The target was acyl-CoA binding domain containing 7 from the killifish Nothobranchius furzeri, possibly a single domain of the protein. Its site combined helical surfaces bearing aliphatic residues, tyrosines and lysines with neighbouring loops.

Target sequence: LTETQFLMINLIIIIRIKNNKLCIFWKPTNEELLTLYGLYKQVLVGDVNTERPTVDPTGKAKWDAWQSRKGMSKDDAMATYITEANGIISKYGM

Starting antibody Fv: VH: EVQLLESGGGLVQPGGSLRLSCAASGFTFDAYFMAWVRQAPGKGLEWVSLLNDDGILSYYADSVKGRFTISRDNSKNTLFLQMNRLRVEDTAVYFCVRANFLLLNAIDLWGRGTLVTVSS VL: DIQMTQSPSTLSASVGDRVTMTCRASQTVSNFLAWYQQKPGKAPKLLIYQADNLESGIPSRFSGSGSGTEFTLTISSLQPDDVATYYCQQSFGAPTFGLGTKVEIK

The two are predicted to dock like this:
């Protein structure tokens, strides 16, 4: 799995390695998805560089998840993303 | 009010170009992945292109790769599709759509569509 | 790309009937599967996301099931307002749609 495939939109980010086993399903929580989202933004963009949204609860939650990773290097965010994704995969027995 | 409004469709000859625009309002545009989906007359839905929330990562259906370019301007809440070297088979209603990462990128908001007709 | 095969292509049923349609993926898509309803001349709307979660505002007679490669959309009691074409779409790989199931009333 290449870095580019790892960062591709939602499919590759989360489960590629485990799908060789024909997993029945994984149902991530909003918290798990927001954790991955925050790290994804930190990898791709770096530190939060926008103002917190005032409307749109989804936008606020995503911004907060990203802001919580402020100061992490892109390499550290990538490593943490992989660790968190693998932890989620392990939790669901996939 | 949460909405997406496409514009820029029309009649064009094969080999021509068009630029579609999609104005977003009522939500935090830069927090969402955006995409274009098209529907040829009387046919099903076809995914065309997807763009992440910052506009850095883009993906294209094989049928349009190299000819179409998706982009966004987050300061103006606008999504674009530049369509070059148009073919008759590109004739379709083009929908601007919002994908939600928290729903595993299901499309939770659709525009009304704009018609592109490619004809001699 | 991941191919999505929907069946049947057309489905006719009476008001009140239980209606079931299927969607099959050429390889696993886990639960990265959504269902959309499209009425003639209108944009589609989201019914089901993550294979079995009902979108807000969608009637409870709609339900989804399945994971991996085989998925089902069910309408427990068909209503006139449900006449439409239904599409599945996977978001596990580069997004692709099925060809649709057109639901009609006899």
């Amino acid at each position: 799995l290449t870095e580019t495939q790892f960062l591709m939109i939602n499919l590759i980010i989360i489960i590629r390695i485990k799908n060789n086993k024909l997993c029945i399903f994984w149902k991530p929580t909003n918290e798990e998805l927001l954790t991955l989202y925050g790290l994804y933004k930190q990898v791709l963009v770096g530190d939060v560089n926008t103002e917190r949204p005032t409307v749109d609860p989804t936008g606020k939650a995503k911004w907060d998840a990203w802001q919580s990773r402020k100061g992490m290097s892109k390499d550290d965010a990538m490593a943490t993303y992989i660790t968190e994704a693998n932890g989620i995969i392990s939790k669901y027995g996939m | 009010e949460v909405q997406l409004l496409e514009s820029g469709g029309g009649l064009v000859q094969p080999g021509g170009s068009l630029r579609l625009s999609c104005a977003a309002s009522g939500f935090t545009f830069d927090a969402y992945f955006m995409a274009w989906v098209r529907q040829a007359p009387g046919k099903g839905l076809e995914w065309v292109s997807l763009l992440n929330d910052d506009g850095i990562l883009s993906y294209y259906a094989d049928s349009v790769k190299g000819r179409f370019t998706i982009s966004r301007d987050n300061s103006k809440n606008t999504l674009f599709l530049q369509m070059n070297r148009l073919r008759v088979e590109d004739t379709a209603v083009y929908f601007c759509v919002r994908a939600n990462f928290l729903l595993l990128n299901a499309i939770d908001l659709w525009g009304r569509g704009t018609l592109v007709t490619v004809s001699s | 790309d991941i191919q999505m095969t929907q069946s049947p292509s057309t489905l006719s049923a009476s008001v009140g009937d239980r209606v079931t349609m299927t969607c099959r993926a050429s390889q696993t898509v886990s639960n990265f599967l959504a269902w959309y309803q499209q009425k003639p001349g209108k944009a589609p709307k989201l019914l089901i996301y993550q294979a079995d979660n009902l979108e807000s505002g969608i009637p409870s007679r709609f339900s989804g099931s399945g994971s991996g490669t085989e998925f089902t959309l069910t309408i427990s009691s068909l209503q006139p307002d449900d006449v439409a074409t239904y599409y599945c779409q996977q978001s596990f790989g580069a997004p692709t749609f099925g060809l649709g199931t057109k639901v009609e009333i006899k």

Residues were numbered sequentially along each chain, without an antibody numbering scheme; VH or VL marks antibody residues, and their contact partners belong to the target. All structures came from modelling, and effects on binding were computed from those models rather than measured. Each variant was built on and compared with the current lead, initially the starting Fv.

The first variant combined VH Phe101 to Gly, VH Leu102 to Val, VL Ser30 to Arg and VL Asn31 to Gln, and predicted affinity decreased sharply. In CDR-H3, Phe101 had packed against Asn10, Leu33 and Tyr37, and Leu102 against Leu33, Leu34 and Lys62. In CDR-L1, Ser30 had grazed Ile24 and Trp26, while Asn31 hydrogen-bonded to the Trp26 backbone. No reliable pose emerged. Lost hydrophobic bulk was a plausible cause, but the mutations could not be separated.

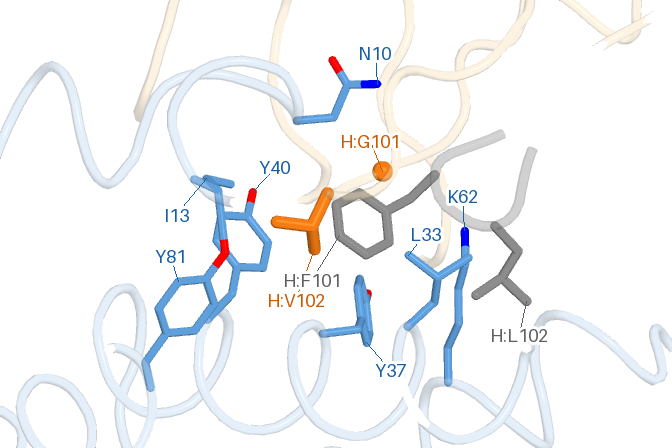
VH Phe101 to Gly and Leu102 to Val overlaid on the earlier pose near Leu33, Tyr37 and Lys62, with old side chains gray, new ones orange and target residues blue. Throughout, dashed lines are the polar contacts of just the one model drawn; only those that persist from model to model count as bonds in the text.

VH Asn105 to Thr was predicted to weaken binding. This CDR-H3 asparagine had hydrogen-bonded to Asn10, and the variant could not be placed with confidence. The shorter, branched threonine may have fitted poorly, although its contacts remained unknown.

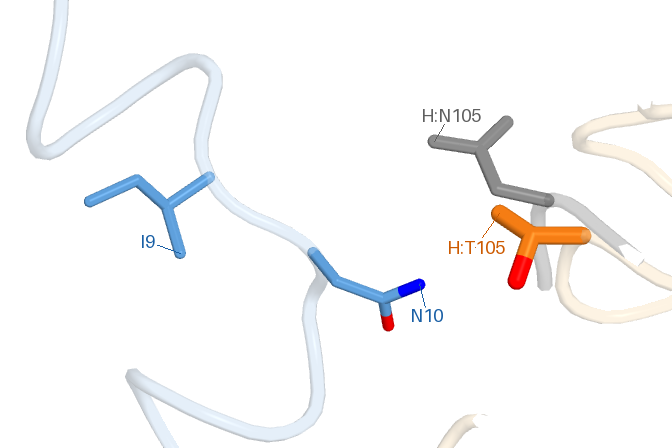
VH Asn105 to Thr beside target Ile9 and Asn10.

VL Phe32 to Tyr also scored below the current lead. The CDR-L1 phenylalanine had rested against Trp26, whereas the tyrosine variant gave no dependable pose. The added hydroxyl may have been hard to accommodate in largely nonpolar surroundings.

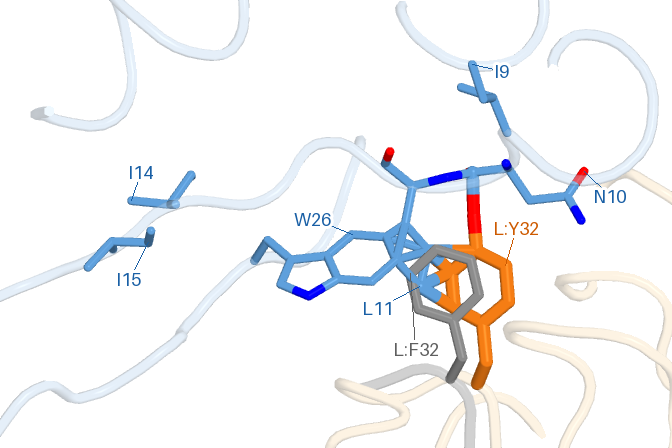
VL Phe32 to Tyr with target Asn10, Leu11, Ile14 and Trp26.

VL Phe92 to Gly, in CDR-L3, was predicted to be neutral. The ring had only brushed Ile12 and Ile15, and glycine made marginal contact with Arg16, suggesting that the ring had contributed little in this pose.

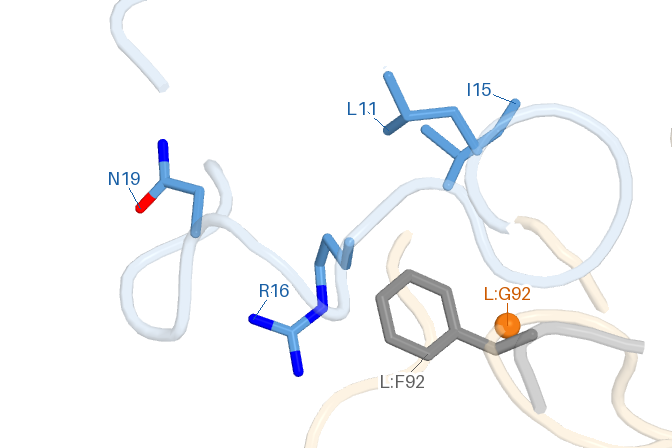
VL Phe92 to Gly near target Ile15 and Arg16.

VL Phe32 to Ile left predicted affinity essentially unchanged. Packing against Trp26 disappeared and isoleucine found no stable partner, while VL Thr28 gained contact with Leu22. The aromatic contact thus appeared dispensable, or was offset by the new one.

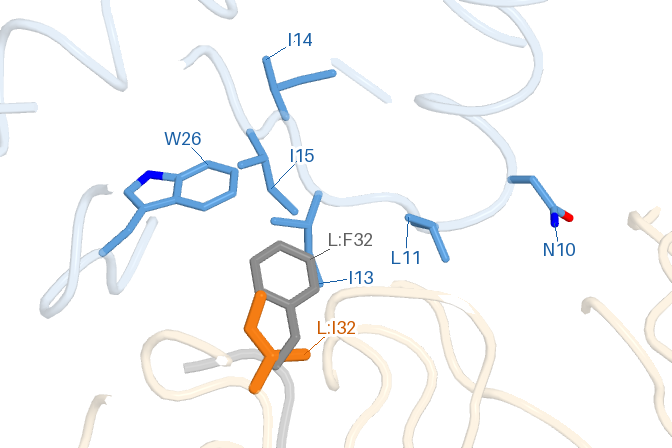
VL Phe32 to Ile with target Ile13, Ile14 and Trp26.

With VL Phe92 to Leu, predicted affinity increased, and the variant became the current lead. Leucine exchanged the ring's faint contacts with Ile12 and Ile15 for equally faint ones with Asn10, Ile12 and Leu22. Contacts this light did not explain the gain.

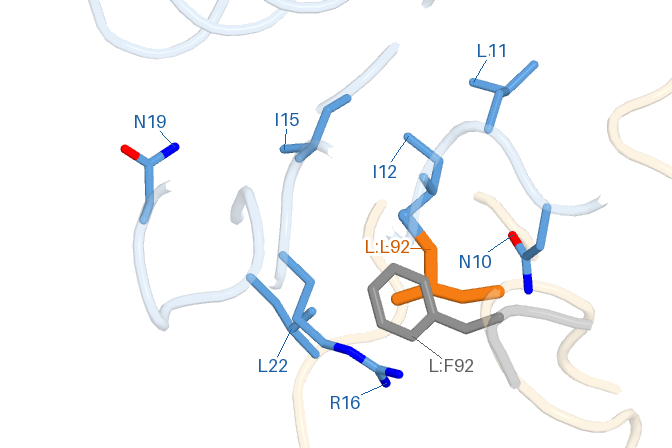
VL Phe92 to Leu among target Asn10, Ile12, Ile15 and Leu22.

VL Ser30 to Lys was predicted to be strongly deleterious. Serine had sat lightly against the loop at Cys23, Ile24 and Trp26, and lysine yielded no credible pose. A long, positive side chain may suit this spot poorly, an inference consistent with the earlier combination containing arginine.

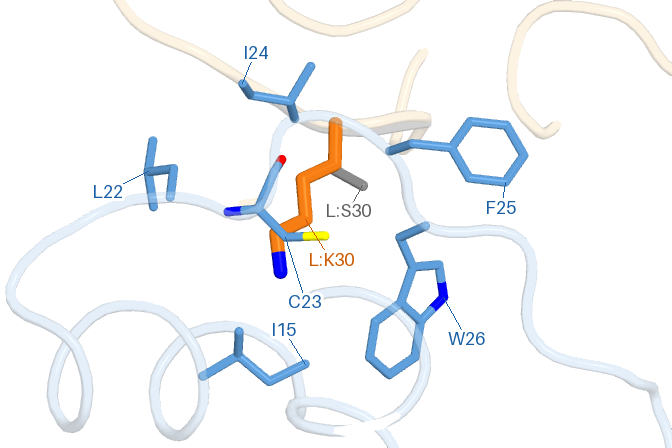
VL Ser30 to Lys overlaid on the earlier pose beside target Cys23, Ile24 and Trp26.

For VH Asn100 to Glu, the predicted effect was positive. The CDR-H3 asparagine had only skimmed Thr58 and Lys62, whereas glutamate formed a salt bridge with Lys62. Its extra length and negative charge probably turned mere proximity into a useful interaction, and the mutation was carried forward.

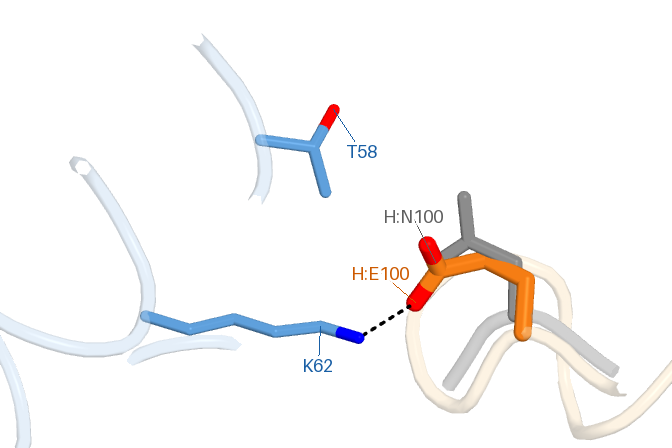
VH Asn100 to Glu with target Thr58 and Lys62.

VL Leu92 to Phe restored the original residue and scored level with the current lead. Leucine had just reached Asn10, while the ring now packed against Ile14, Ile17 and Lys18. The added contact brought no predicted advantage, so leucine stayed.

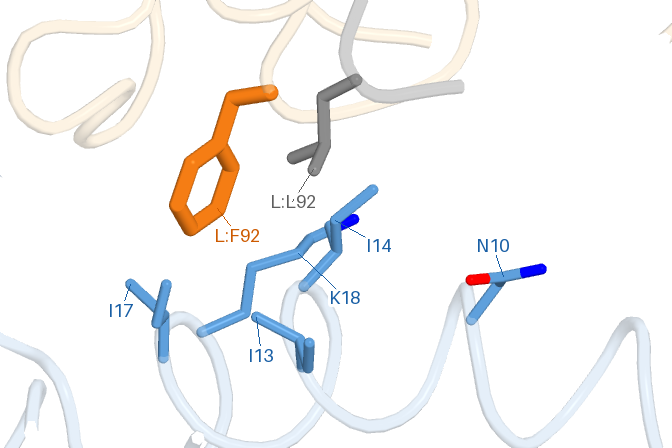
VL Leu92 to Phe near target Asn10, Ile14, Ile17 and Lys18.

The predicted effect of VL Asp52 to Glu, in CDR-L2, was negligible. Both acids formed a salt bridge with Lys27, and glutamate also packed against it. The flexible lysine could apparently accommodate either length.

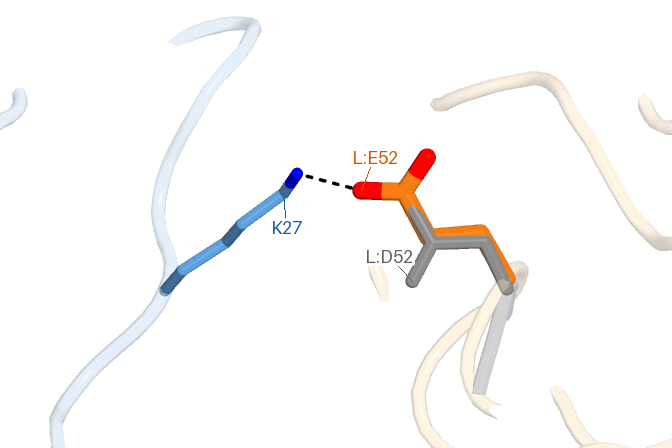
VL Asp52 to Glu facing target Lys27.

Together, VH Leu103 to Lys, VH Asn105 to Met, VL Phe32 to Leu and VL Leu92 to Phe were predicted to strengthen binding, and all entered the current lead. VH position 103, in CDR-H3, had no persistent contact before or after. Methionine lost the asparagine's by then slight contact with Ile9, and VL Leu32 gave up the packing on Trp26. VL Phe92 packed against Ile17, where leucine had only grazed Asn10, but that mutation alone had been neutral. The contacts left the gain unexplained, and no single mutation could be credited.

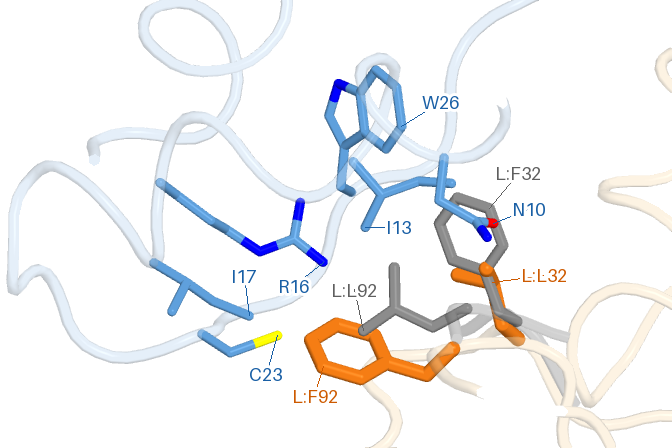
VL Leu92 to Phe and Phe32 to Leu with target Asn10, Ile17 and Trp26.

VH Leu102 to Tyr scored far below the current lead. Tyrosine kept the contacts with Leu33, Leu34 and Lys62 and added Asn30 and Thr58. However, VH Phe101 lost Leu36 while gaining Leu33, and VH Leu57 lost Gln5. The larger ring may have disturbed the surrounding fit, so that touching more of the target was no benefit.

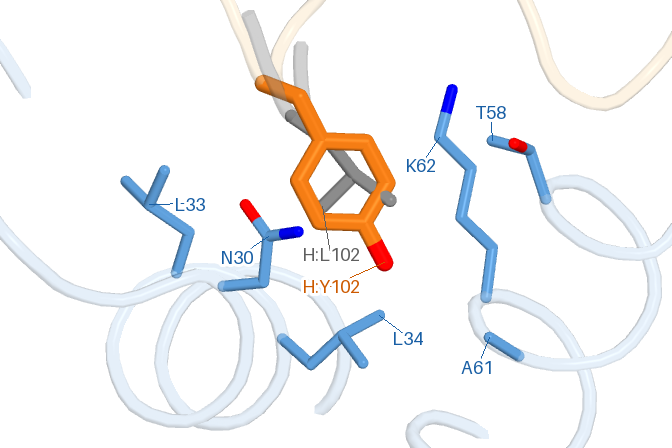
VH Leu102 to Tyr among target Asn30, Leu33, Leu34, Thr58 and Lys62.

VH Asp53 to Glu, in CDR-H2, made little difference to predicted affinity. The hydrogen bonds to Tyr37 and Tyr40 and the salt bridge with Lys41 persisted, while packing moved from the lysine to the tyrosines. The carboxylate seemed to matter more than side-chain length.

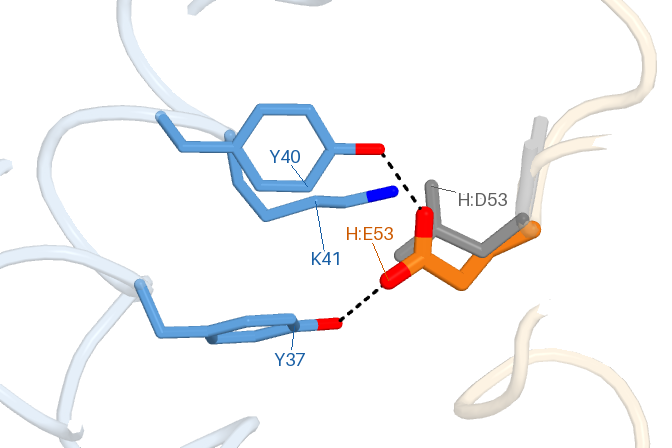
VH Asp53 to Glu with target Tyr37, Tyr40 and Lys41.

VH Phe101 to Tyr was likewise predicted to be neutral. Phenylalanine had packed against Ile12, Leu36 and Tyr37; in a shifted pose, tyrosine lay against Asn10, Leu33 and Tyr37 and hydrogen-bonded to the Leu33 backbone. VH Leu104 gained Leu33, but VH Leu57 lost Gln5 and VH Leu102 lost Lys62. Gains and losses apparently cancelled.

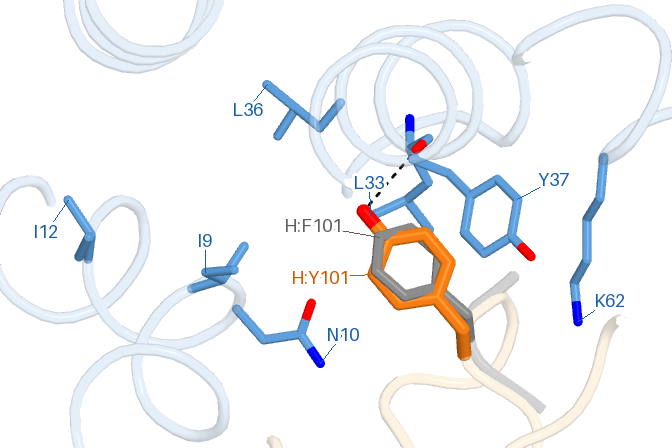
VH Phe101 to Tyr among target Asn10, Ile12, Leu33, Leu36 and Tyr37.

VH Tyr59 to Met scored about the same as the current lead. The CDR-H2 tyrosine had packed against Phe6, and methionine made no lasting contact, implying that this aromatic pairing added little.

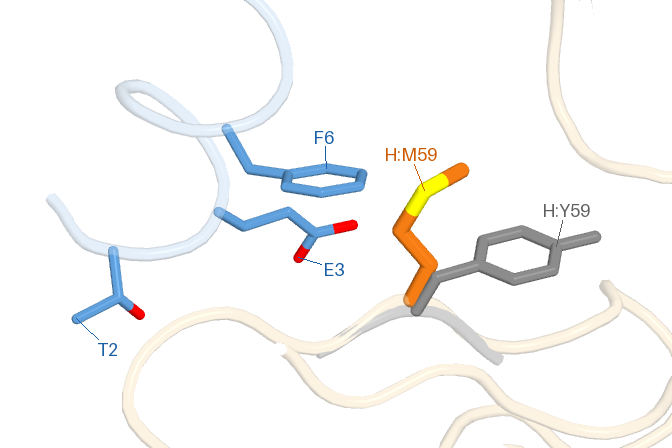
VH Tyr59 to Met near target Glu3 and Phe6.

Predicted affinity decreased with VH Tyr32 to Asp. The CDR-H1 tyrosine had both hydrogen-bonded to and packed against Asp56. Aspartate instead formed a salt bridge with Lys62, and VL Ser67 gained contact with Ile24. Because VH Glu100 already paired with that lysine, another acid probably could not repay the lost interactions, and it may have been repelled by Asp56.

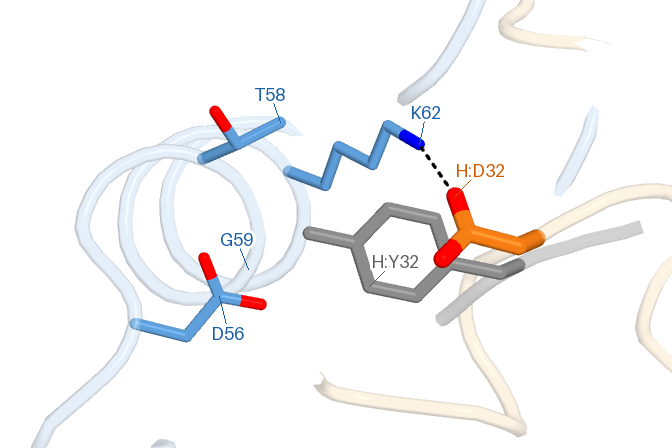
VH Tyr32 to Asp with target Asp56, Thr58 and Lys62.

VH Leu57 to Phe, in CDR-H2, neither raised nor lowered predicted affinity appreciably. The ring retained Gln5 and Leu44 but lost Ile9, while VH Asp54 gained packing against Leu44. Either hydrophobic side chain seemed adequate here.

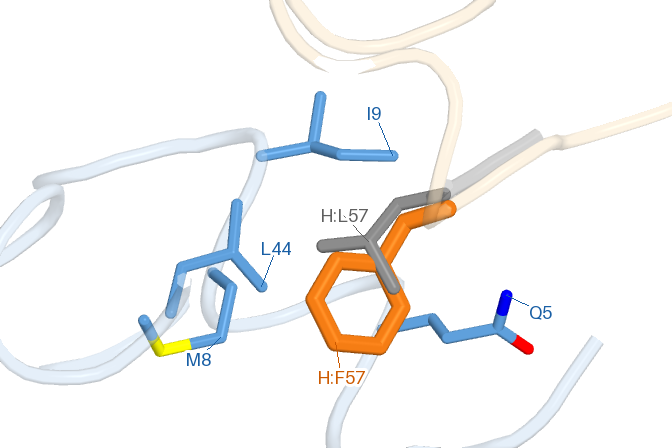
VH Leu57 to Phe among target Gln5, Ile9 and Leu44.

Combining VH Ala99 to Pro, VH Glu100 to Asn, VH Phe101 to Tyr and VL Ser30 to Asn had a strongly negative predicted effect. Position 99 made no stable contact either way. Asn100 forfeited the Lys62 salt bridge and only grazed Thr58, Tyr101 traded Ile12 and Leu36 for packing and a backbone hydrogen bond at Leu33, and VL Asn30 stayed marginal near Ile24 and Trp26. Elsewhere in VH, Tyr32 gained Thr58 and Leu104 gained Leu33, while Leu57 lost Leu44 and Leu102 lost Lys62. The missing salt bridge probably contributed, and proline may have constrained CDR-H3, but their shares were unresolved.

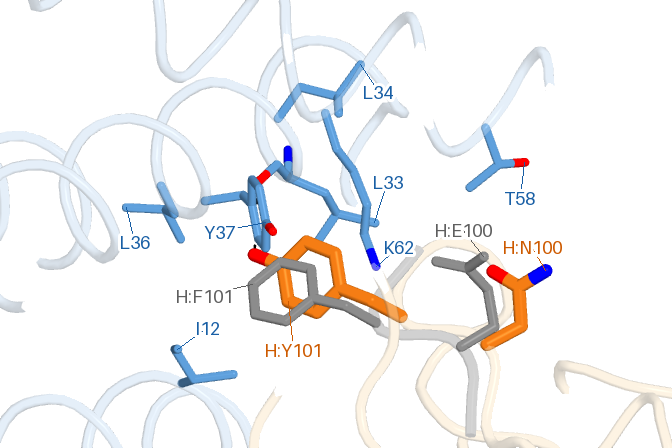
VH Phe101 to Tyr and Glu100 to Asn with target Leu33, Tyr37, Thr58 and Lys62.

The best design overall carried VH Asn100 to Glu, VH Leu103 to Lys, VH Asn105 to Met and VL Phe32 to Leu, with VL position 92 back at phenylalanine. It scored far above the starting Fv, and its interface was modelled with confidence.

Final sequence: VH: EVQLLESGGGLVQPGGSLRLSCAASGFTFDAYFMAWVRQAPGKGLEWVSLLNDDGILSYYADSVKGRFTISRDNSKNTLFLQMNRLRVEDTAVYFCVRAEFLKLMAIDLWGRGTLVTVSS VL: DIQMTQSPSTLSASVGDRVTMTCRASQTVSNLLAWYQQKPGKAPKLLIYQADNLESGIPSRFSGSGSGTEFTLTISSLQPDDVATYYCQQSFGAPTFGLGTKVEIK

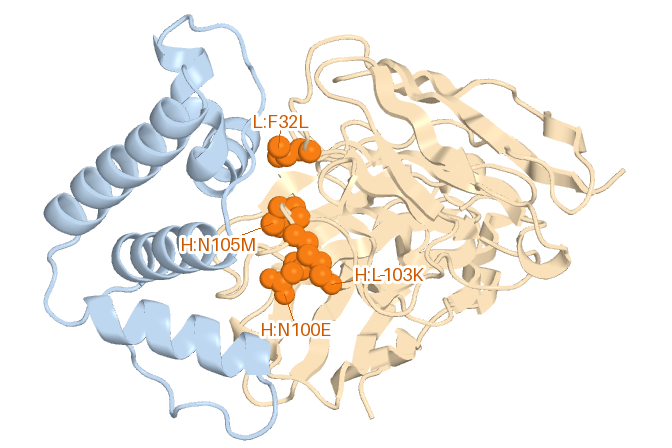
The final complex, with the target pale blue, the Fv pale orange and side chains differing from the start as orange spheres.

Overall, the predictions favored acids facing the target's lysines: glutamate at VH 100 for Lys62, and either acid at VH 53 for Lys41, Tyr37 and Tyr40 and at VL 52 for Lys27. They also favored an aromatic at VH 101 against Tyr37, leucine at VH 102 against Leu33 and Leu34, a hydrophobic residue at VH 57 against Leu44, and tyrosine at VH 32 against Asp56. VH 59 and VL 92 were permissive, and VL 32 accepted aliphatic side chains. The models argued against tyrosine at VH 102 or VL 32, lysine in place of the small VL Ser30, threonine at VH 105, and trading the Asp56 interactions for another acid near Lys62.